# Side-chain changes in a minibinder against an Acinetobacter LprI-like protein

The target is an Acinetobacter protein containing a lysozyme inhibitor LprI-like N-terminal domain.

Target sequence: MHFLSAIILTVGSLSAMAVNAQSGGSQAYNQCLNTSYGQNKIIITCIDKELKIQEKLLKKYYKSNLENNASHQKNLEQQHQLWLNRMKQQCHFGVTSSFIEIKQKKCLLEMTKERVYYYEMKQIGYK

Starting minibinder, 92 residues: DPELLRIVRRAMGDEGLRAQLAEFLDYLGYLNPEFRAALRRLRAAGKSDEEIFRALAREFGEDEFREIAASEDGELDPHIDFFIRIFFRYVQ

Predicted complex (target, then binder):
């Protein structure tokens, strides 16, 4: 009992992280991280899988926002491109190690999740 | 936790763990020029990774590892904190 509890604050455990509902797909992602045991290649795979999920959600909600806001579609497209450029600039690191790669991919994941949430909340107001 | 290091070593293998700890030191060198210079000197001297690990642990200490790795607001990524703890157990 105490052994598993002591380890998990840094690596996490299945049960401690399993119920964070604010992160779409977060249960599978947190389970992936919790079983990595610090292996950077596994952690990168966990982030890549979650990022794919979030990119699909982003495309879905972005498209819905365009369809629901036909009179402002050009402005939404411009703001989306500005956001993509901001993400590229903010998350750019000179990748020379797996630790820096994780830092970059976590940045991409966090910004993508924030934009998914932004578009999802706007969609609720129109549907 | 001695059990944590044993589990991590089993998961990565001895060579895998050593290699990832070496990469971790490169990351600290990316963050801090003094650390980078020390790492470069030890490598230029032909030291093995094990010798380098022990030397850097003695020169900087765990508190300075944490200071180097902390963000501007003083927060430390749990993954990085994990590697600091594993590193100092590894060199004992």
């Amino acid at each position: 009992m105490h052994f598993l509890s002591a380890i998990i604050l840094t690596v996490g455990s299945l049960s401690a992280m399993a119920v964070n509902a604010q992160s779409g797909g977060s249960q599978a992602y947190n389970q992936c991280l919790n079983t990595s045991y610090g292996q950077n290649k596994i952690i990168i795979t966990c982030i890549d899988k979650e990022l794919k999920i979030q990119e699909k959600l982003l495309k879905k909600y972005y498209k819905s926002n365009l369809e629901n806001n036909a009179s402002h579609q050009k402005n939404l497209e411009q703001q989306h491109q500005l956001w993509l450029n901001r993400m590229k600039q903010q998350c750019h690191f000179g990748v020379t190690s797996s630790f820096i790669e994780i830092k970059q991919k976590k940045c991409l994941l966090e910004m993508t999740k924030e934009r998914v949430y932004y578009y999802e909340m706007k969609q609720i107001g129109y549907k | 936790d001695p059990e944590l290091l044993r589990i991590v070593r089993r998961a990565m293998g001895d060579e895998g763990l050593r290699a990832q700890l070496a990469e971790f030191l490169d990351y600290l060198g990316y963050l801090n020029p003094e650390f980078r210079a020390a790492l470069r000197r030890l490598r230029a001297a032909g030291k093995s990774d094990e010798e380098i690990f022990r030397a850097l642990a003695r020169e900087f200490g765990e508190d300075e590892f944490r200071e180097i790795a902390a963000s501007e607001d003083g927060e430390l990524d749990p993954h990085i904190d994990f590697f600091i703890r594993i590193f100092f157990r590894y060199v004992q």

The site has two parts. In one, a target loop carrying Tyr37, Gly38 and Gln39 runs into a helix bearing Asn40 and Ile43, met mainly by binder helices 1 and 6. In the other, target Ser97 leads into a helix presenting Ser98, Phe99, Ile100, Lys103 and Lys106, and binder helices 2 and 6 gather around Phe99. All structures and outcomes here come from a predictive model, not from measurement, and real binding may differ.

## 1. Glu23→Leu

With Glu23→Leu, predicted affinity falls sharply from that of the starting design. Binder Glu23 hydrogen-bonds to the backbone and side chain of target Ser98 and rests against Ser97 and Phe99. Leucine cannot form those bonds, which may be why the variant has no reliable placement.

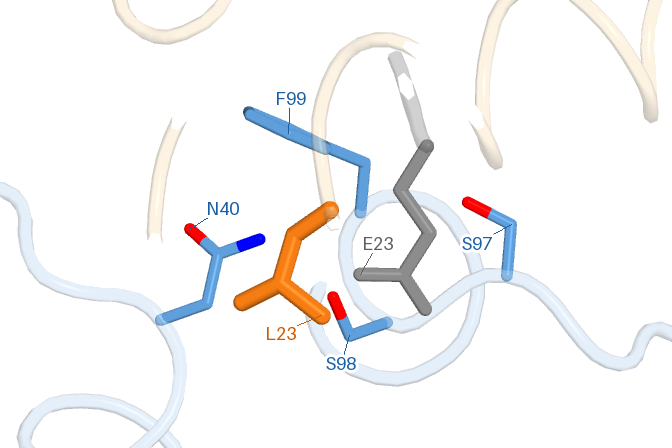
Glu23→Leu near target Ser97, Ser98 and Phe99, with the old side chain gray, the new one orange and target residues blue. Here and below, any dashes link polar atoms that lie close in one sampled model; the text counts only contacts that most of the models share.

## 2. Tyr27→Ser

Tyr27→Ser is expected to hurt binding. The tyrosine lies against target Phe99 and Ile100, whereas serine hydrogen-bonds to Ser97. That bond seems a poor exchange for a ring covering hydrophobic surface.

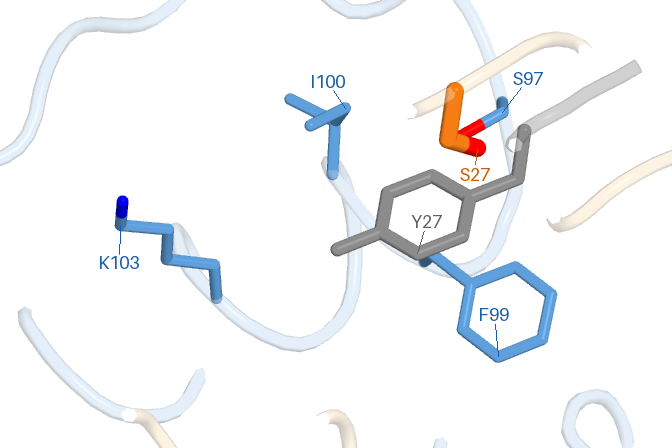
Tyr27→Ser with target Ser97, Phe99 and Ile100.

## 3. Met12→Tyr/Lys47→Leu

Computed binding goes far down with Met12→Tyr/Lys47→Leu. Binder Met12 sits against target Gly38 and Gln39, while Lys47 lies in a binder loop without lasting target contact. The variant cannot be placed with confidence, so the cause stays open.

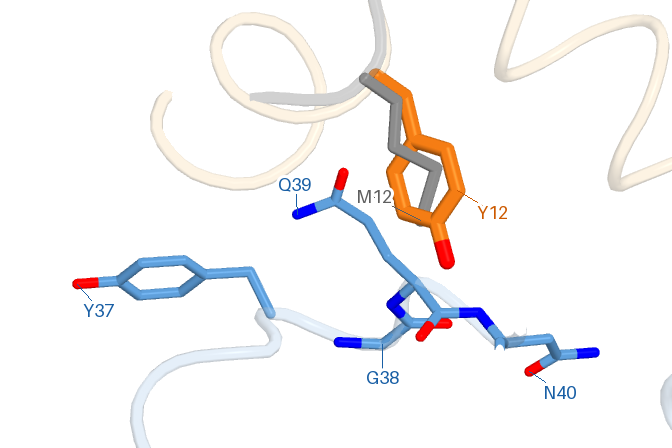
Met12→Tyr, laid onto the earlier pose, beside target Tyr37 to Asn40.

## 4. Leu4→Val/Val8→Tyr

The calculation disfavors Leu4→Val/Val8→Tyr. The new valine reaches target Tyr37 and the new tyrosine meets Gly38, but the binder shifts. Its Ala11, Met12 and Gln20 lose their packing against target Tyr37, Gly38 and Asn40, respectively, which apparently outweighs the gains.

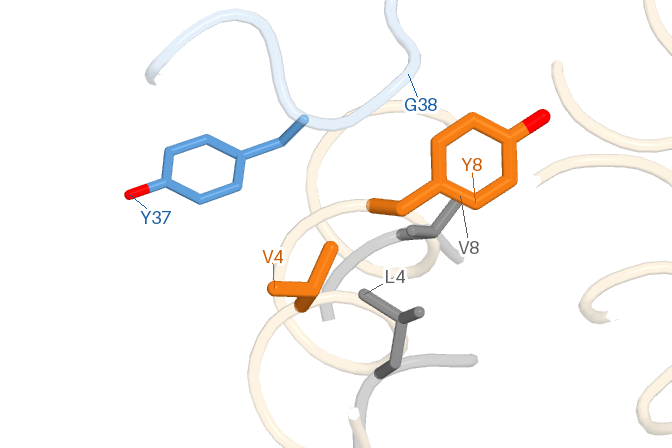
Leu4→Val/Val8→Tyr by target Tyr37 and Gly38, with the old binder laid onto the new pose.

## 5. Ile7→Arg/Met12→Arg

Ile7→Arg/Met12→Arg lowers predicted affinity. Arg7 still lies on target Tyr37 and Arg12 on Gln39, but binder residues 12 and 79 both lose touch with target Gly38. Poorer coverage of this glycine is a plausible cause.

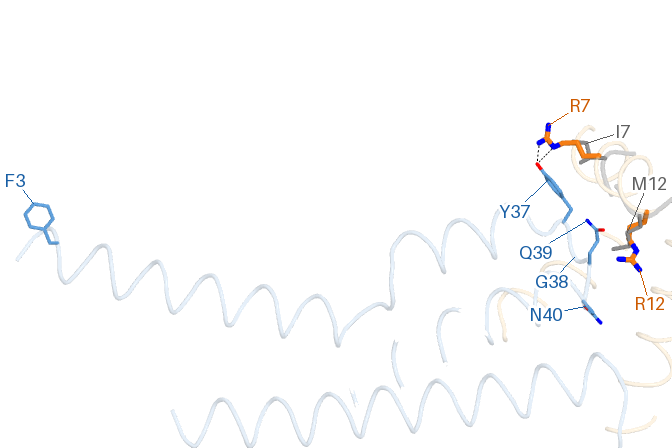
Ile7→Arg/Met12→Arg with target Tyr37, Gly38 and Gln39.

## 6. Leu4→Met/Met12→Asp

Leu4→Met/Met12→Asp is strongly disfavored by the calculation, and no dependable pose emerges. Binder Leu4 has no persistent target contact, so suspicion falls on the short, charged aspartate replacing methionine against target Gly38 and Gln39, though it is not tested alone.

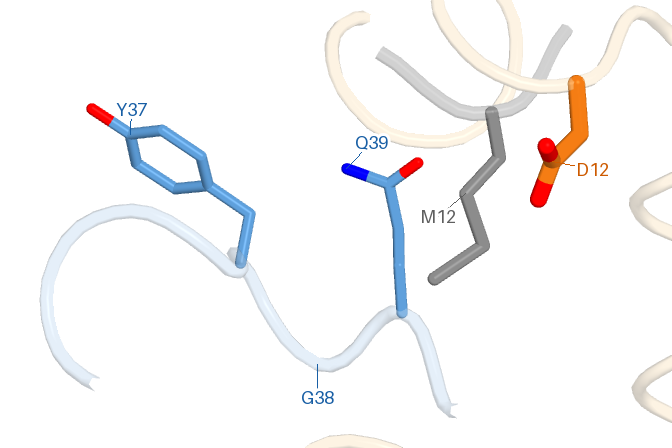
Met12→Asp beside target Tyr37, Gly38 and Gln39.

## 7. Met12→Phe/Ile80→Asp

Predicted affinity rises with Met12→Phe/Ile80→Asp, and both changes are carried forward. Phe12 keeps the contacts with target Gly38 and Gln39, where glycine leaves backbone accessible to a flat ring. Position 80 trades packing against target Phe99 for a salt bridge to Lys103, which binder Asp77 now also pairs with. Either change, or both, could supply the gain.

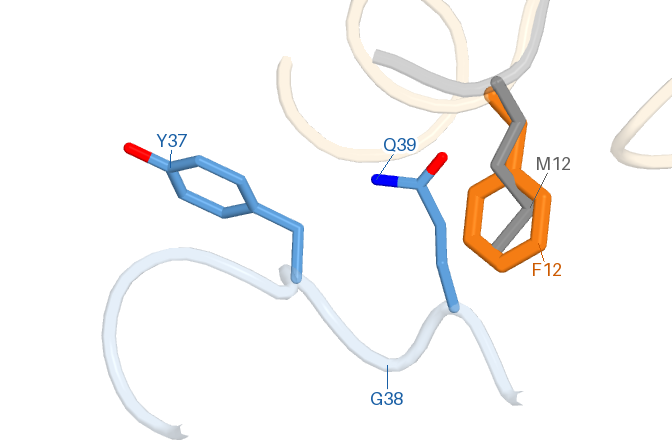
Met12→Phe by target Tyr37 to Gln39, with the old binder laid onto the new pose.

## 8. Tyr30→Phe

Tyr30→Phe leaves computed binding about level with the best design so far and is not kept. The ring still meets target Ile100, though contact with target Leu4 disappears. Neither that contact nor the hydroxyl appears to matter much.

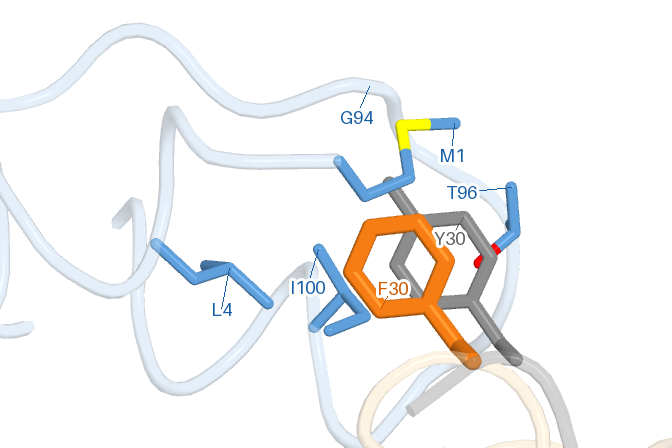
Tyr30→Phe with target Leu4, Thr96 and Ile100.

## 9. Glu23→Arg

Computed binding goes down with Glu23→Arg. Arginine only grazes target Phe99, and the hydrogen bonds to Ser98 are gone. Ser98 lies at the start of a helix, where free backbone NH groups would be expected to suit a carboxylate better than a positive charge.

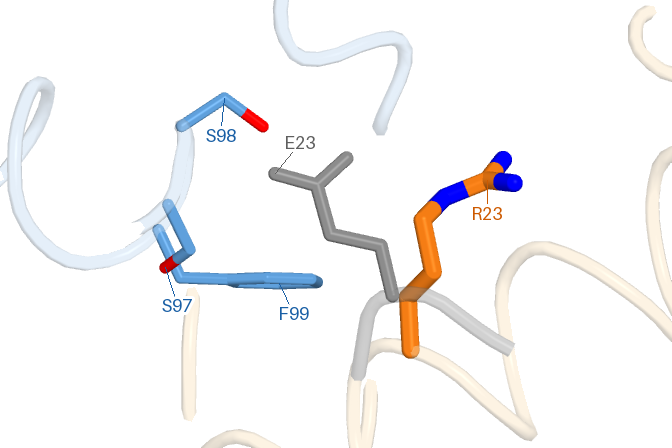
Glu23→Arg beside target Ser97, Ser98 and Phe99.

## 10. Phe53→Ile/Glu72→Arg

Predicted affinity hardly moves with Phe53→Ile/Glu72→Arg, so neither change is retained. Position 53 stays out of the interface, while Arg72 reaches target Phe93. The binder shifts: its Gln20 and Tyr27 gain hydrogen bonds, but His79 loses contact with target Gly38, Asn40 and Phe99. Gains and losses may cancel.

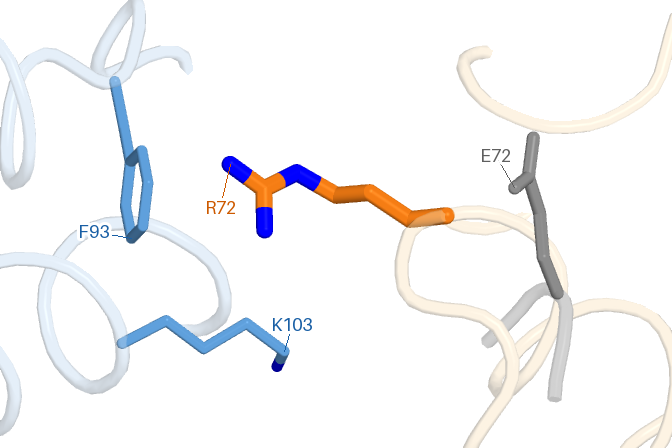
Glu72→Arg by target Phe93 and Lys103, with the old binder laid onto the new pose.

## 11. Ala57→Gly

Ala57→Gly is roughly neutral in the calculation and is set aside. This position in binder helix 4 makes no lasting target contact with either residue.

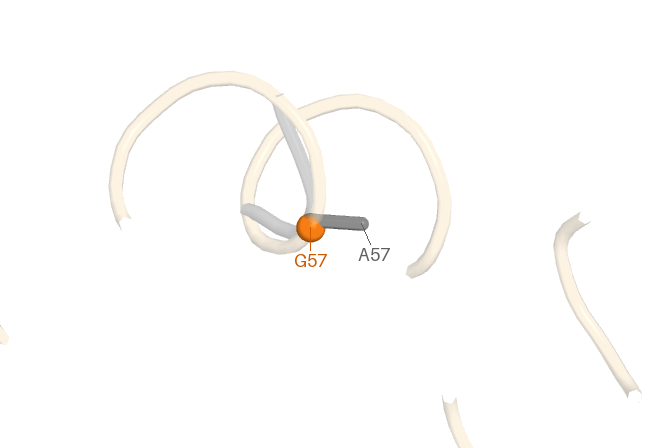
Ala57→Gly, with the old binder laid onto the new pose and no target residue near enough to draw.

## 12. Phe12→Lys/Phe82→Val

Phe12→Lys/Phe82→Val is expected to hurt binding severely. Together the two rings cover target Tyr37, Gly38 and Gln39, and neither replacement holds a target contact. The binder moves, meeting Tyr37 with its Arg6 and Arg10 instead of Ala11. Uncovering the loop probably accounts for the loss.

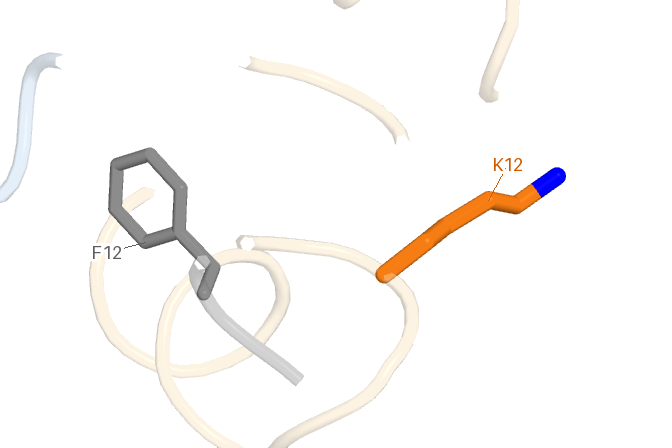
Phe12→Lys, with the old binder laid onto the new pose and no target residue within drawing range.

## 13. Phe12→Tyr

With Phe12→Tyr, predicted affinity falls. Tyrosine stays against target Gln39 and hydrogen-bonds to the Gly38 backbone, but neither it nor binder Phe83 packs against that glycine. Binder Gln20 also loses its bond to the target Asn40 backbone. The added hydroxyl seems to disturb a close fit.

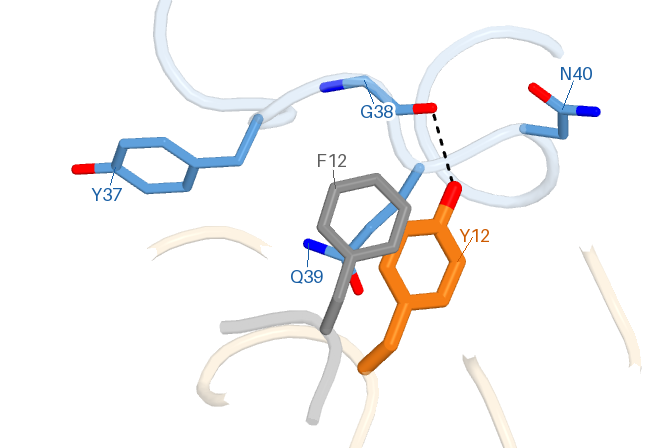
Phe12→Tyr with target Tyr37 to Asn40.

## 14. Tyr27→Trp/Asp80→Arg

Tyr27→Trp/Asp80→Arg sends computed binding steeply down, leaving no trustworthy pose. In the best design so far, Tyr27 touches target Phe99, Ile100 and Lys103, and Asp80 pairs with that lysine. Arginine could repel it and tryptophan could crowd the site, but the effects cannot be separated.

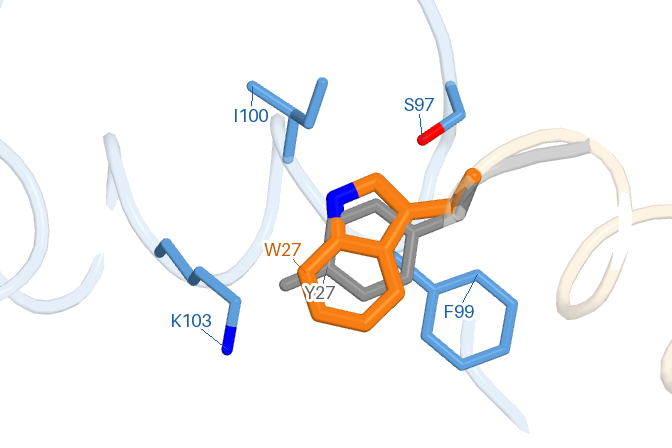
Tyr27→Trp, laid onto the earlier pose, near target Phe99, Ile100 and Lys103.

## 15. Tyr27→His

Tyr27→His is disfavored by the calculation. Histidine retains target Phe99 and Ile100 but no longer reaches Lys103, and the pose shifts. As with serine, a smaller, more polar side chain probably covers this patch less well.

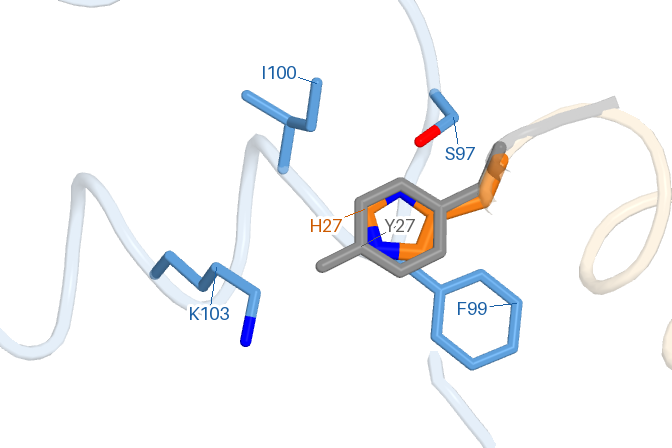
Tyr27→His beside target Phe99, Ile100 and Lys103.

## 16. Glu23→Ile/Asp77→Glu

Predicted affinity drops with Glu23→Ile/Asp77→Glu. Isoleucine touches target Phe99 but cannot hydrogen-bond to Ser98. Glu77 keeps the charge of aspartate yet loses the salt bridge, merely brushing target Lys103 and Lys106. Either loss could be responsible.

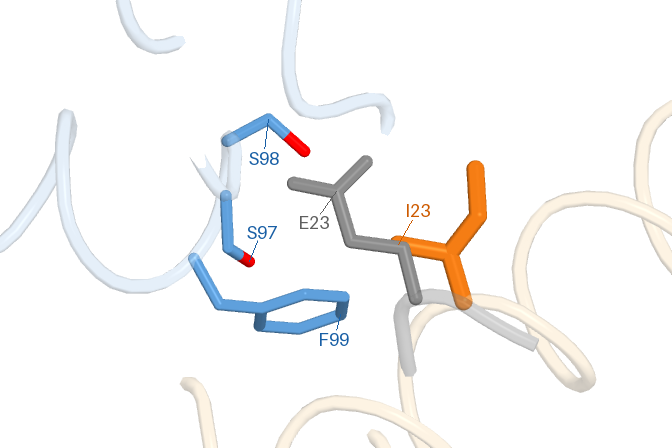
Glu23→Ile with target Ser97, Ser98 and Phe99.

## 17. Glu23→Phe/Glu67→Thr

Glu23→Phe/Glu67→Thr is expected to hurt binding. Position 67 has no stable target contact before or after. Phe23 lies against target Ser97 and Phe99 without bonding to Ser98, again suggesting that packing cannot replace those hydrogen bonds.

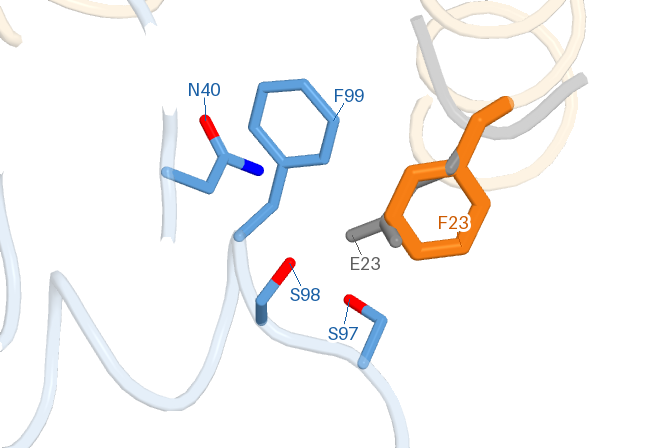
Glu23→Phe near target Asn40 and Ser97 to Phe99.

## 18. Phe83→Met

Computed binding goes up with Phe83→Met, which joins the best design so far. Methionine keeps contact with target Phe99 and gives up Gly38. As the binder resettles, its Gln20 gains hydrogen bonds to target Asn40 and the Gly38 backbone, and its His79 meets Ile43. The flexible side chain may let these residues seat better.

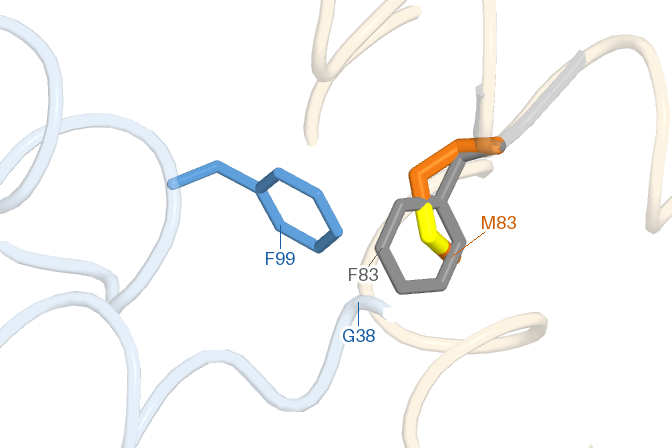
Phe83→Met by target Gly38 and Phe99, with the old binder laid onto the new pose.

## 19. Glu72→Trp/Arg89→Leu

The calculation favors Glu72→Trp/Arg89→Leu, and both changes are kept. Where glutamate makes no lasting contact, tryptophan spans target Phe93, Ile100 and Lys103 in a shifted pose. Position 89 remains outside the interface. The broad indole, well suited to nonpolar surface, is the likelier contributor, although no variant isolates it.

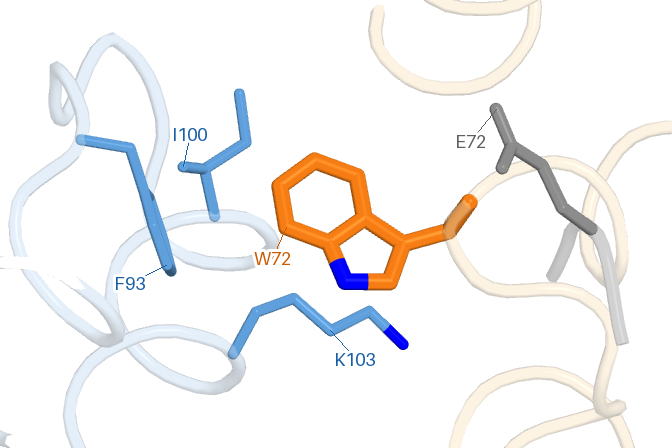
Glu72→Trp by target Phe93, Ile100 and Lys103, with the old binder laid onto the new pose.

## The final design

The best design overall carries Met12→Phe/Glu72→Trp/Ile80→Asp/Phe83→Met/Arg89→Leu. Its computed binding is far better than that of the starting design, and its interface is predicted with confidence.

Final sequence: DPELLRIVRRAFGDEGLRAQLAEFLDYLGYLNPEFRAALRRLRAAGKSDEEIFRALAREFGEDEFREIAASWDGELDPHDDFMIRIFFLYVQ

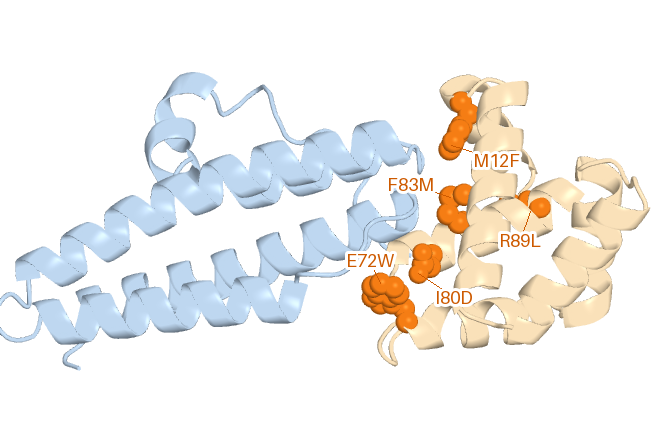
The final complex, with the target pale blue, the binder pale orange and side chains that differ from the start as orange spheres.

## What this target wants from a binder

Over the target loop from Tyr37 to Gln39, the predictions favor nonpolar cover from binder Ile7, Ala11, Phe12 and Phe82. Around target Phe99 and Ile100, they favor rings and hydrophobic side chains: Phe24, Tyr27, tyrosine or phenylalanine at 30, and methionine over phenylalanine at 83. Trp72 extends this cover to target Phe93.

The favored polar contacts border these patches. Binder Glu23 hydrogen-bonds to target Ser98, Gln20 and His79 bond to target Asn40, and Asp77 and Asp80 supply negative charge opposite target Lys103, with Asp77 also reaching Lys106.

The predictions disfavor every tested replacement of Glu23, smaller polar residues at 27 and tyrosine at 12. Judging from paired changes only, they also argue against a charge at 12, a positive residue at 80 and a small side chain at 82. A new contact tends not to improve predicted binding when it comes at the expense of the Ser98 hydrogen bonds or of residue 12's packing against the target loop.